User: The target is a DNA-binding protein from Pseudomonadaceae.

Target sequence: MIEDRLRTLVRHIGATKLAEATEIKERQRWQTVATNRKVKARIEDMEELLKAFPQYELWLWRGEVDPANGQVSPGYEQADSNLPNQNAG

Starting binder: SKAAREAAERSANRWLDYIEGVLDELQREARFPEVKRELAEAARSLQEVRRMVKEQFKSGNIDAKEIRREQLRVGIRLLHLAGKEEEAEEAEQ

A model of the two together, with the target as the first chain:
């Protein structure tokens, strides 16, 4: 589901890197988004995340990748670095 | 240019299609009536955003920041509804 992917994505990037790369400078805000299922992501959280890391937007919404068009996932990046055999078939 | 405008319109519609896919998935999976009702409201909001995109590109008065923000507003609403459904399912367990 999409909220699990959001948590996975924030943990993959890291709260420190998100605080550095976005206008939301509070590390704890990102950590809370990543870990607390009762905390609702705000539109500003999504805007800042996807502005800084647009390569993950397709995966966040759909759980899909499109590497030819620069759309990847945390799992794709790790698999690509070691064993990039991804077959949708 | 005309080509750039047409590409921008295709991109805006592609992202709306992705967000609509989230909506369609939630509508198939959701079991709780209050979530289903709110999903129907989100579906109407998505249609309103589609109309806004169509009108802006037809008129040539395109506000890309507004379009992006309205796309995300629908998407975040769906994220919240997915969480609400999951919470209700866990409470049922």
């Amino acid at each position: 589901m999409i909220e699990d992917r959001l948590r996975t994505l924030v943990r993959h990037i890291g709260a420190t890197k998100l605080a550095e790369a976005t206008e939301i400078k509070e590390r704890q805000r990102w950590q809370t988004v990543a870990t607390n299922r009762k905390v609702k992501a705000r539109i500003e959280d999504m805007e800042e995340l996807l502005k800084a890391f647009p390569q993950y937007e397709l995966w966040l919404w759909r759980g899909e990748v499109d590497p030819a068009n620069g759309q990847v996932s945390p799992g794709y990046e790790q698999a690509d670095s070691n064993l990039p055999n991804q077959n949708a078939g | 240019s005309k080509a750039a405008r047409e590409a921008a319109e295709r991109s805006a519609n592609r992202w709306l299609d992705y967000i609509e896919g989230v909506l369609d998935e939630l509508q198939r999976e959701a079991r709780f009536p209050e979530v289903k009702r709110e999903l129907a409201e989100a579906a109407r909001s998505l249609q309103e955003v589609r109309r806004m995109v169509k009108e802006q590109f037809k008129s040539g008065n395109i506000d890309a920041k507004e379009i992006r923000r309205e796309q995300l507003r629908v998407g975040i609403r769906l994220l919240h509804l997915a969480g609400k459904e999951e919470e209700a399912e866990e409470a049922e367990q």

Model: The structures and binding effects that follow may be plausible, but all are computed, not measured.

User: The first step swaps binder Gly75, which only grazes target Trp61. Characterise the predicted outcome of Gly75Gln.

Model: Greatly impaired binding is predicted, with no reliable placement of the binder. The helices probably approach too closely here to admit a glutamine side chain.

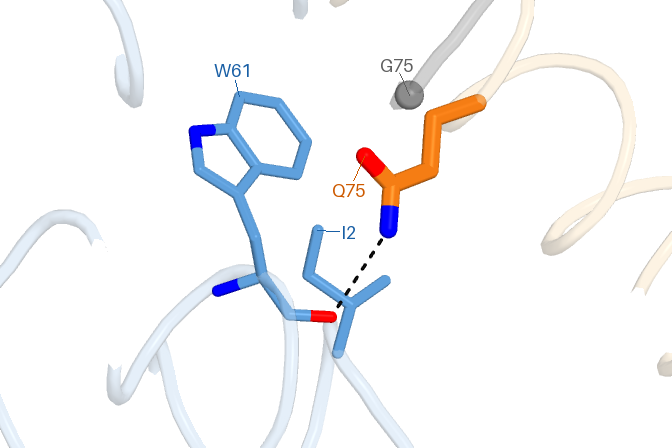
Gly75Gln near target Ile2 and Trp61, with the old residue gray, the new one orange and the target's residues blue. Only one of the repeated predictions is pictured each time, with dashes for its possible hydrogen bonds; the discussion ignores those that don't recur across predictions.

User: Binder Ile19, in the first helix, rests against target Trp61. Is Ile19Phe bad news for binding?

Model: Yes, predicted binding suffers badly, and no trustworthy arrangement emerges. A rigid ring may be too bulky for the space isoleucine fills beside the tryptophan.

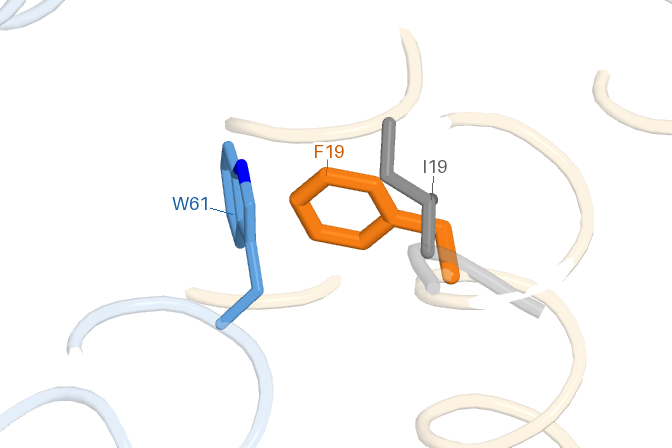
Ile19Phe overlaid on the earlier pose, with target Trp61.

User: Binder Leu72, in the third helix, lies against target Ile43 and Glu47. Evaluate Leu72Glu: better, worse or equivalent?

Model: A far worse binder in the prediction, with its position uncertain. Glutamate likely gives up hydrophobic contact while bringing a negative charge close to target Glu47.

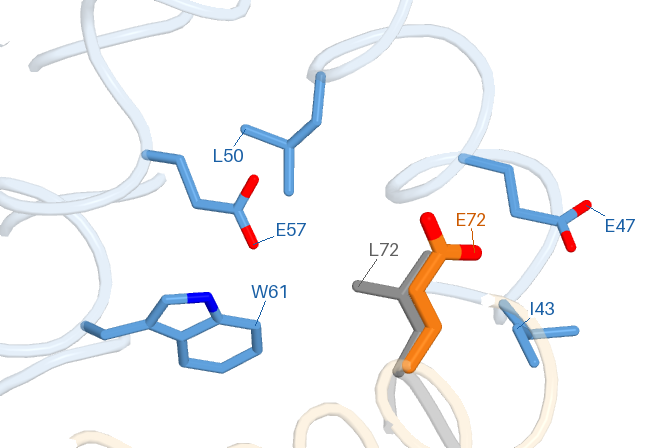
Leu72Glu overlaid on the earlier pose, with target Ile43, Glu47, Leu50, Glu57 and Trp61.

User: Binder Gly21 hydrogen-bonds through its backbone to target Arg62, and binder Leu79 touches target Ile2 and Glu3. Do Gly21Glu and Leu79Lys together make it stickier?

Model: No, it is predicted to be much less sticky, without a dependable docking. Burying lysine's charge near target Ile2 could be costly, but either swap might be responsible.

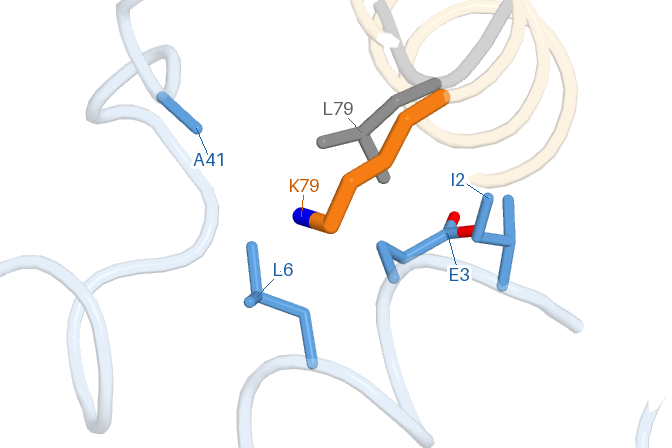
Leu79Lys overlaid on the earlier pose, with target Ile2, Glu3, Leu6 and Ala41.

User: Binder His80 leans on target Lys40 and hydrogen-bonds to the backbone of target Ala41. Characterise His80Tyr.

Model: Impaired binding is expected. Tyrosine only brushes Lys40 and loses the hydrogen bond, although binder Trp15 gains contact with target Gln71. Histidine's ring nitrogen probably meets this loop at a distance that the longer tyrosine cannot match.

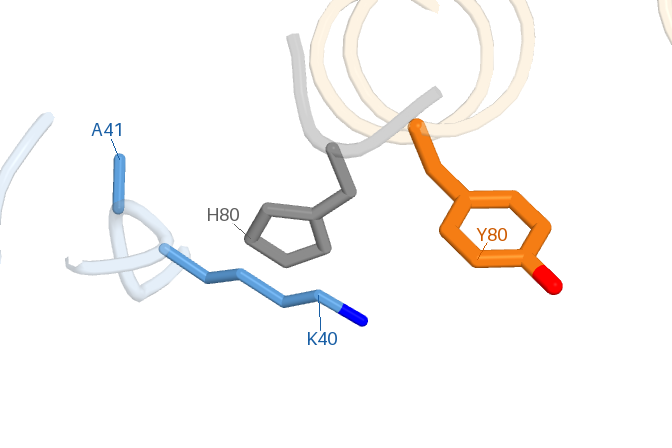
His80Tyr with target Lys40 and Ala41.

User: Binder Gly75 skims target Trp61, while binder Glu87 has no lasting contact. Are Gly75Lys and Glu87Tyr bad news?

Model: Yes, predicted binding drops sharply, and the complex is unresolved. The pair cannot be separated, but the result echoes Gly75Gln, suggesting little room at position 75.

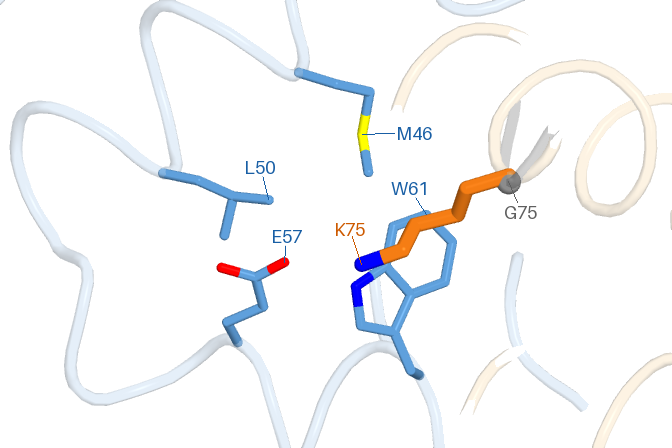
Gly75Lys overlaid on the earlier pose, with target Met46, Leu50, Glu57 and Trp61.

User: Back to binder Leu72, against target Ile43 and Glu47. Evaluate Leu72Tyr.

Model: A much worse binder by prediction, with no convincing fit. Since both an acid and a large aromatic fare poorly, the site probably needs leucine's shape as well as its hydrophobicity.

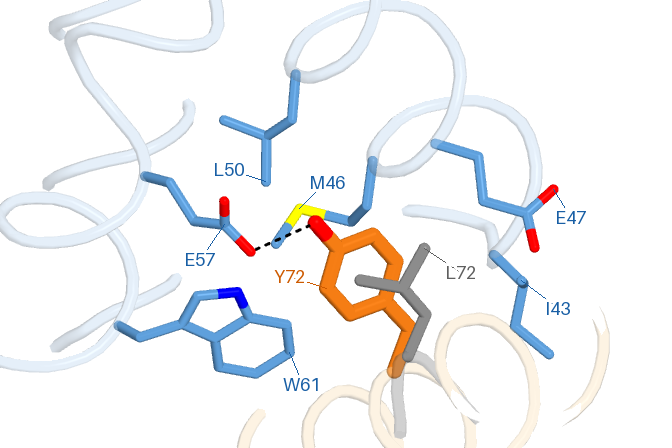
Leu72Tyr with target Ile43, Met46, Glu47, Leu50, Glu57 and Trp61.

User: Binder Glu86 and Glu90 both form salt bridges with target Arg37, and Glu86 also sits near target Glu3. Do Glu86Phe and Glu90Pro make it stickier?

Model: No, about equally sticky as modelled, so the starting design stays. Phe86 meets target Met1, Pro90 makes no lasting contact, and binder Leu72 gains target Trp61. New packing and relief from Glu3's like charge may offset the lost salt bridges.

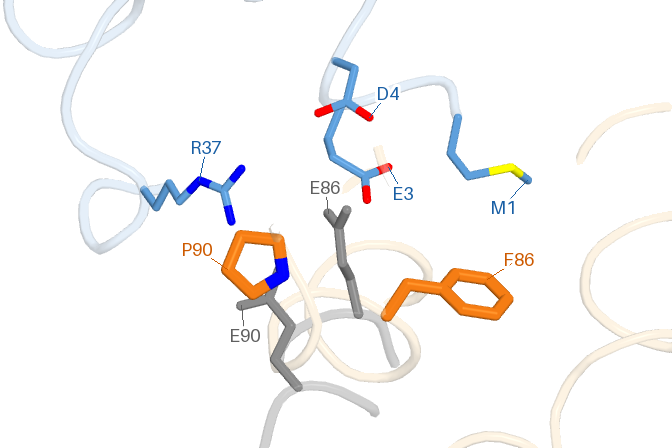
Glu86Phe and Glu90Pro with target Met1, Glu3, Asp4 and Arg37.

User: Binder Val22 lightly touches target Trp61 and Arg62. Characterise Val22Trp.

Model: Severely impaired binding is predicted, with no settled position on the target. The large indole ring probably has nowhere to go between the two proteins.

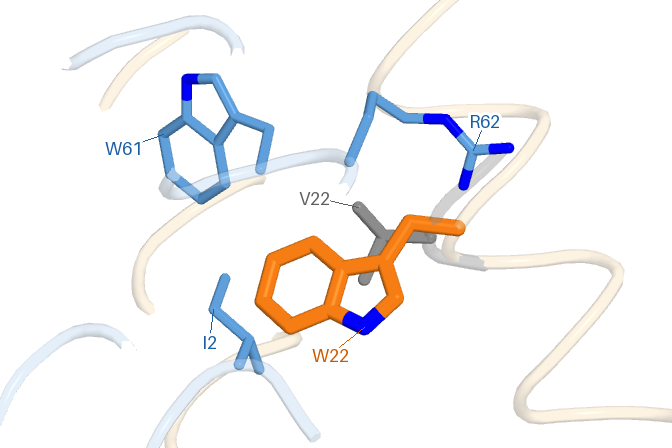
Val22Trp overlaid on the earlier pose, with target Ile2, Trp61 and Arg62.

User: Is Val22Ile, at that same binder position by target Trp61 and Arg62, bad news?

Model: Yes, computed binding suffers heavily, and the docking is again doubtful. Isoleucine is only one carbon larger, which suggests that valine already sits at the size limit.

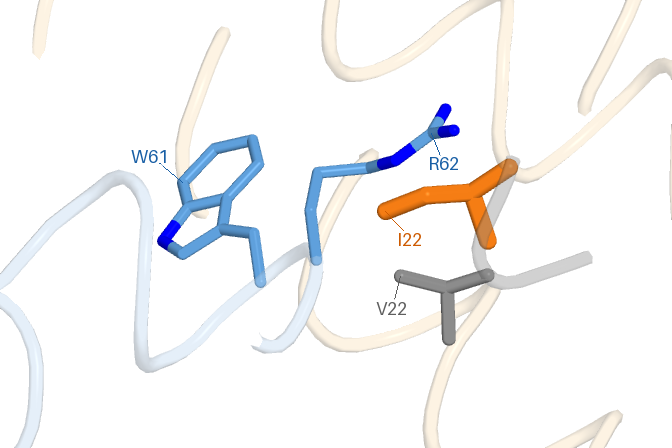
Val22Ile with target Trp61 and Arg62.

User: Binder Glu86 pairs with target Arg37 and lies near target Glu3, while binder Glu92 has no regular partner. Evaluate Glu86Ile with Glu92Ala.

Model: A better binder is predicted, and it becomes the best design so far. Ile86 just brushes Glu3, Ala92 stays out of contact, and binder Leu72 gains target Trp61. Removing repulsion from Glu3 may help, this time with binder Glu90 still available to Arg37, but neither swap is tested alone.

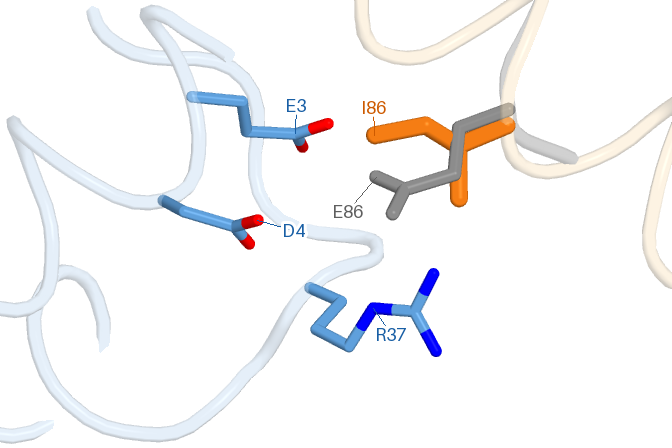
Glu86Ile with target Glu3, Asp4 and Arg37.

User: In that design, binder Arg68 forms a salt bridge with target Glu57, and binder Leu72 contacts target Ile43, Glu47 and Trp61. Do Arg68Met and Leu72Met make it stickier?

Model: No, far less sticky in the prediction, with no credible placement, so both are dropped. Methionine cannot replace arginine's charge, and its flexible chain may fill leucine's space poorly. Either change could explain the loss.

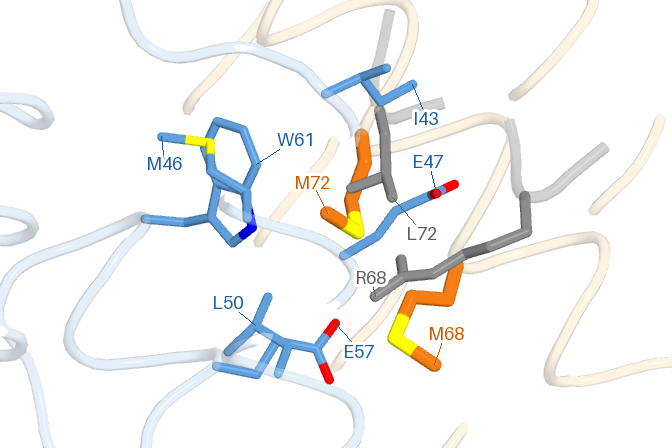
Arg68Met and Leu72Met with target Ile43, Met46, Glu47, Leu50, Glu57 and Trp61.

User: Binder Val22 now presses against target Trp61. Characterise Val22Ala.

Model: Improved binding is predicted, so Ala22 joins Ile86 and Ala92 in the best design so far. It only grazes target Trp61 and Arg62. Binder Trp15 gains target Gln71 and binder Leu79 gains target Met46, while binder Gly21 loses its hydrogen bond to Arg62 and binder Ile76 leaves target Ala41. Given the results with larger residues, less bulk probably lets the helices settle more comfortably.

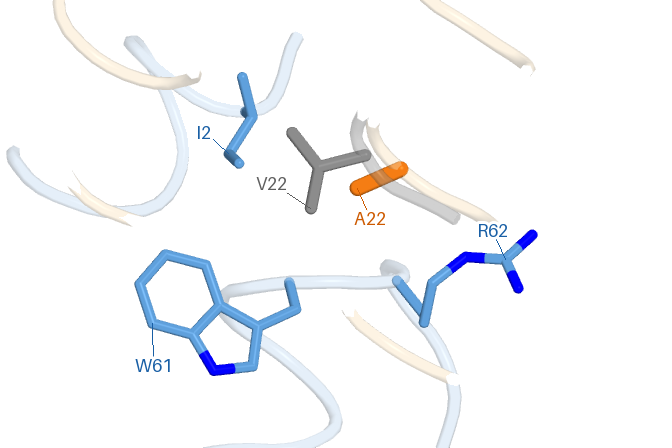
Val22Ala with target Ile2, Trp61 and Arg62.

User: Binder Ile76 now sits against target Ile43 and Met46. Is Ile76Leu bad news?

Model: No, good news: predicted binding rises, and the swap is kept. Leucine holds those contacts and adds target Ala41 and Arg42. Binder Arg69 also gains a salt bridge with target Glu44 and contact with target Glu47. Branching farther from the backbone likely fits this hollow better.

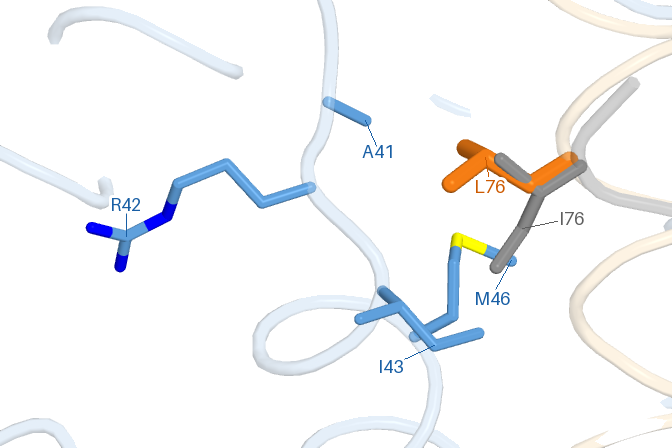
Ile76Leu with target Ala41, Arg42, Ile43 and Met46.

User: Binder Leu76 covers target Ala41, Arg42, Ile43 and Met46. Evaluate Leu76Phe.

Model: A far worse binder is expected, so leucine stays. The ring keeps those partners except Ala41. Binder Arg69 loses target Ile43 and Glu44, and binder Leu79 trades target Trp61 for Glu3. A new salt bridge from binder Glu87 to target Lys40 does not compensate. The extra bulk probably shifts the helix out of its seat.

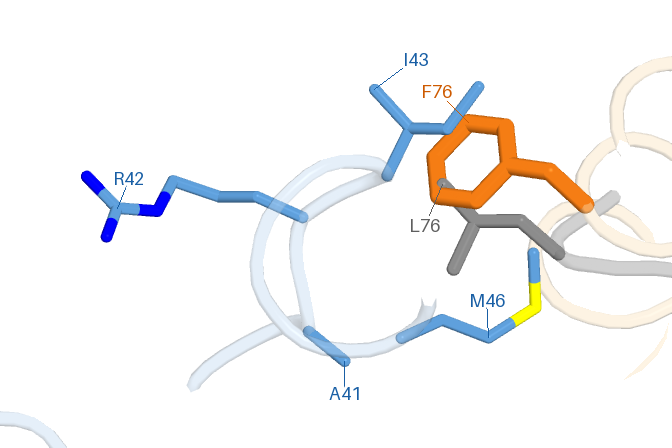
Leu76Phe with target Ala41, Arg42, Ile43 and Met46.

User: Binder Tyr18 lies against target Leu58 and Arg62. Does Tyr18Phe make it stickier?

Model: No, predicted stickiness is about the same, and the best design so far keeps tyrosine. Phenylalanine touches the same residues, suggesting that the ring does the work and the hydroxyl adds little.

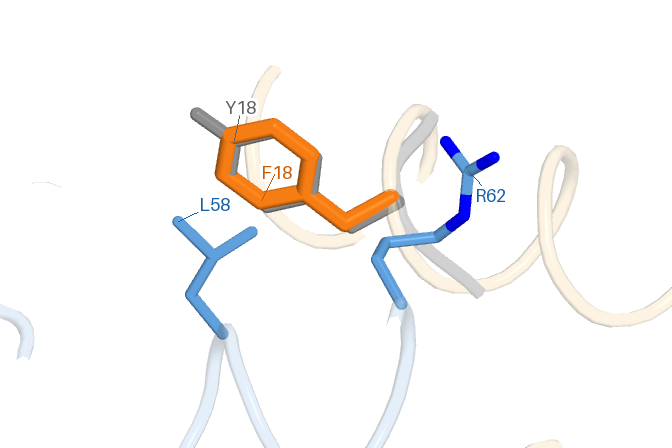
Tyr18Phe with target Leu58 and Arg62.

User: Binder Leu76 contacts target Ala41, Arg42, Ile43 and Met46, and binder Glu90 pairs with target Arg37. Characterise Leu76Ile with Glu90Asn.

Model: Impaired binding is predicted, and neither is kept. Ile76 loses Ile43, which binder Arg73 picks up, and uncharged Asn90 loses the salt bridge. The earlier single swap favors leucine at 76, but the share due to Asn90 is unknown.

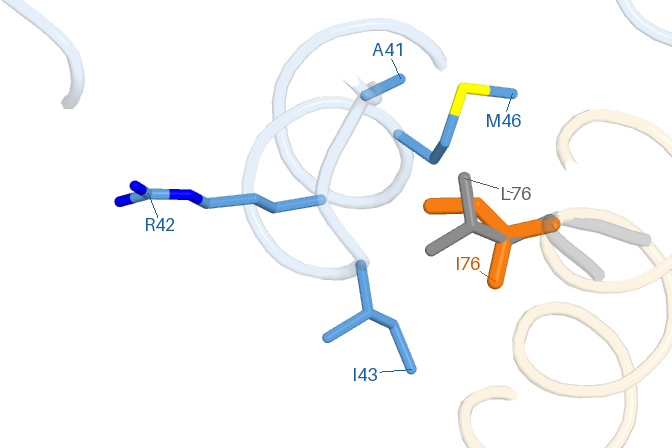
Leu76Ile with target Ala41, Arg42, Ile43 and Met46.

User: Which design is best overall, and what does this target want?

Model: The best carries Val22Ala, Ile76Leu, Glu86Ile and Glu92Ala. It has a confidently modelled interface and is predicted to bind far better than the start.

Final binder: SKAAREAAERSANRWLDYIEGALDELQREARFPEVKRELAEAARSLQEVRRMVKEQFKSGNIDAKEIRREQLRVGLRLLHLAGKEIEAEEAAQ

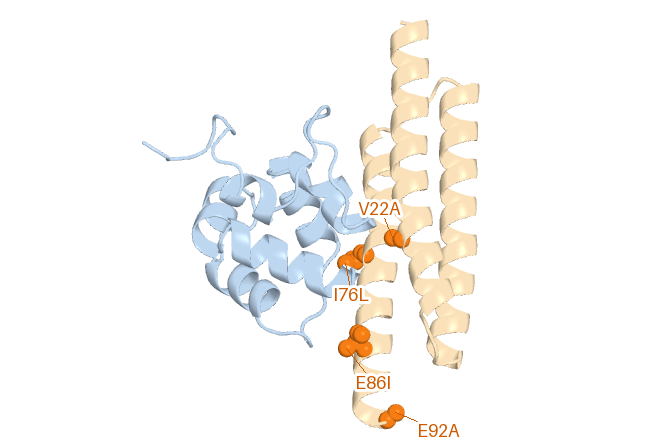
The whole final complex, with the target pale blue, the binder pale orange and the changed side chains as orange spheres.

The predictions favor a closely fitted hydrophobic core. In the binder's first helix, Trp15 and Ile19 meet target Trp61, and an aromatic ring at 18 covers target Leu58 and Arg62. In the third, they favor leucine at 72 beside target Glu47 and at 76 against target Ala41 through Ile43 and Met46. Binder Leu79 adds contact with target Ile2, Leu6, Met46 and Trp61.

Around that core, they favor binder His80 for its hydrogen bond to target Ala41. The best design also keeps complementary charges, though none is tested alone: binder Arg68 with target Glu57, binder Arg69 with target Glu44 and Glu47, and binder Glu90 with target Arg37. An uncharged residue at 86 may suit the nearby target Glu3.

Above all, the predictions favor leaving room around target Trp61, with alanine at binder position 22 and glycine at 75. Avoid added bulk at those two positions, aromatic rings at 19, 72 and 76, and an acid at 72.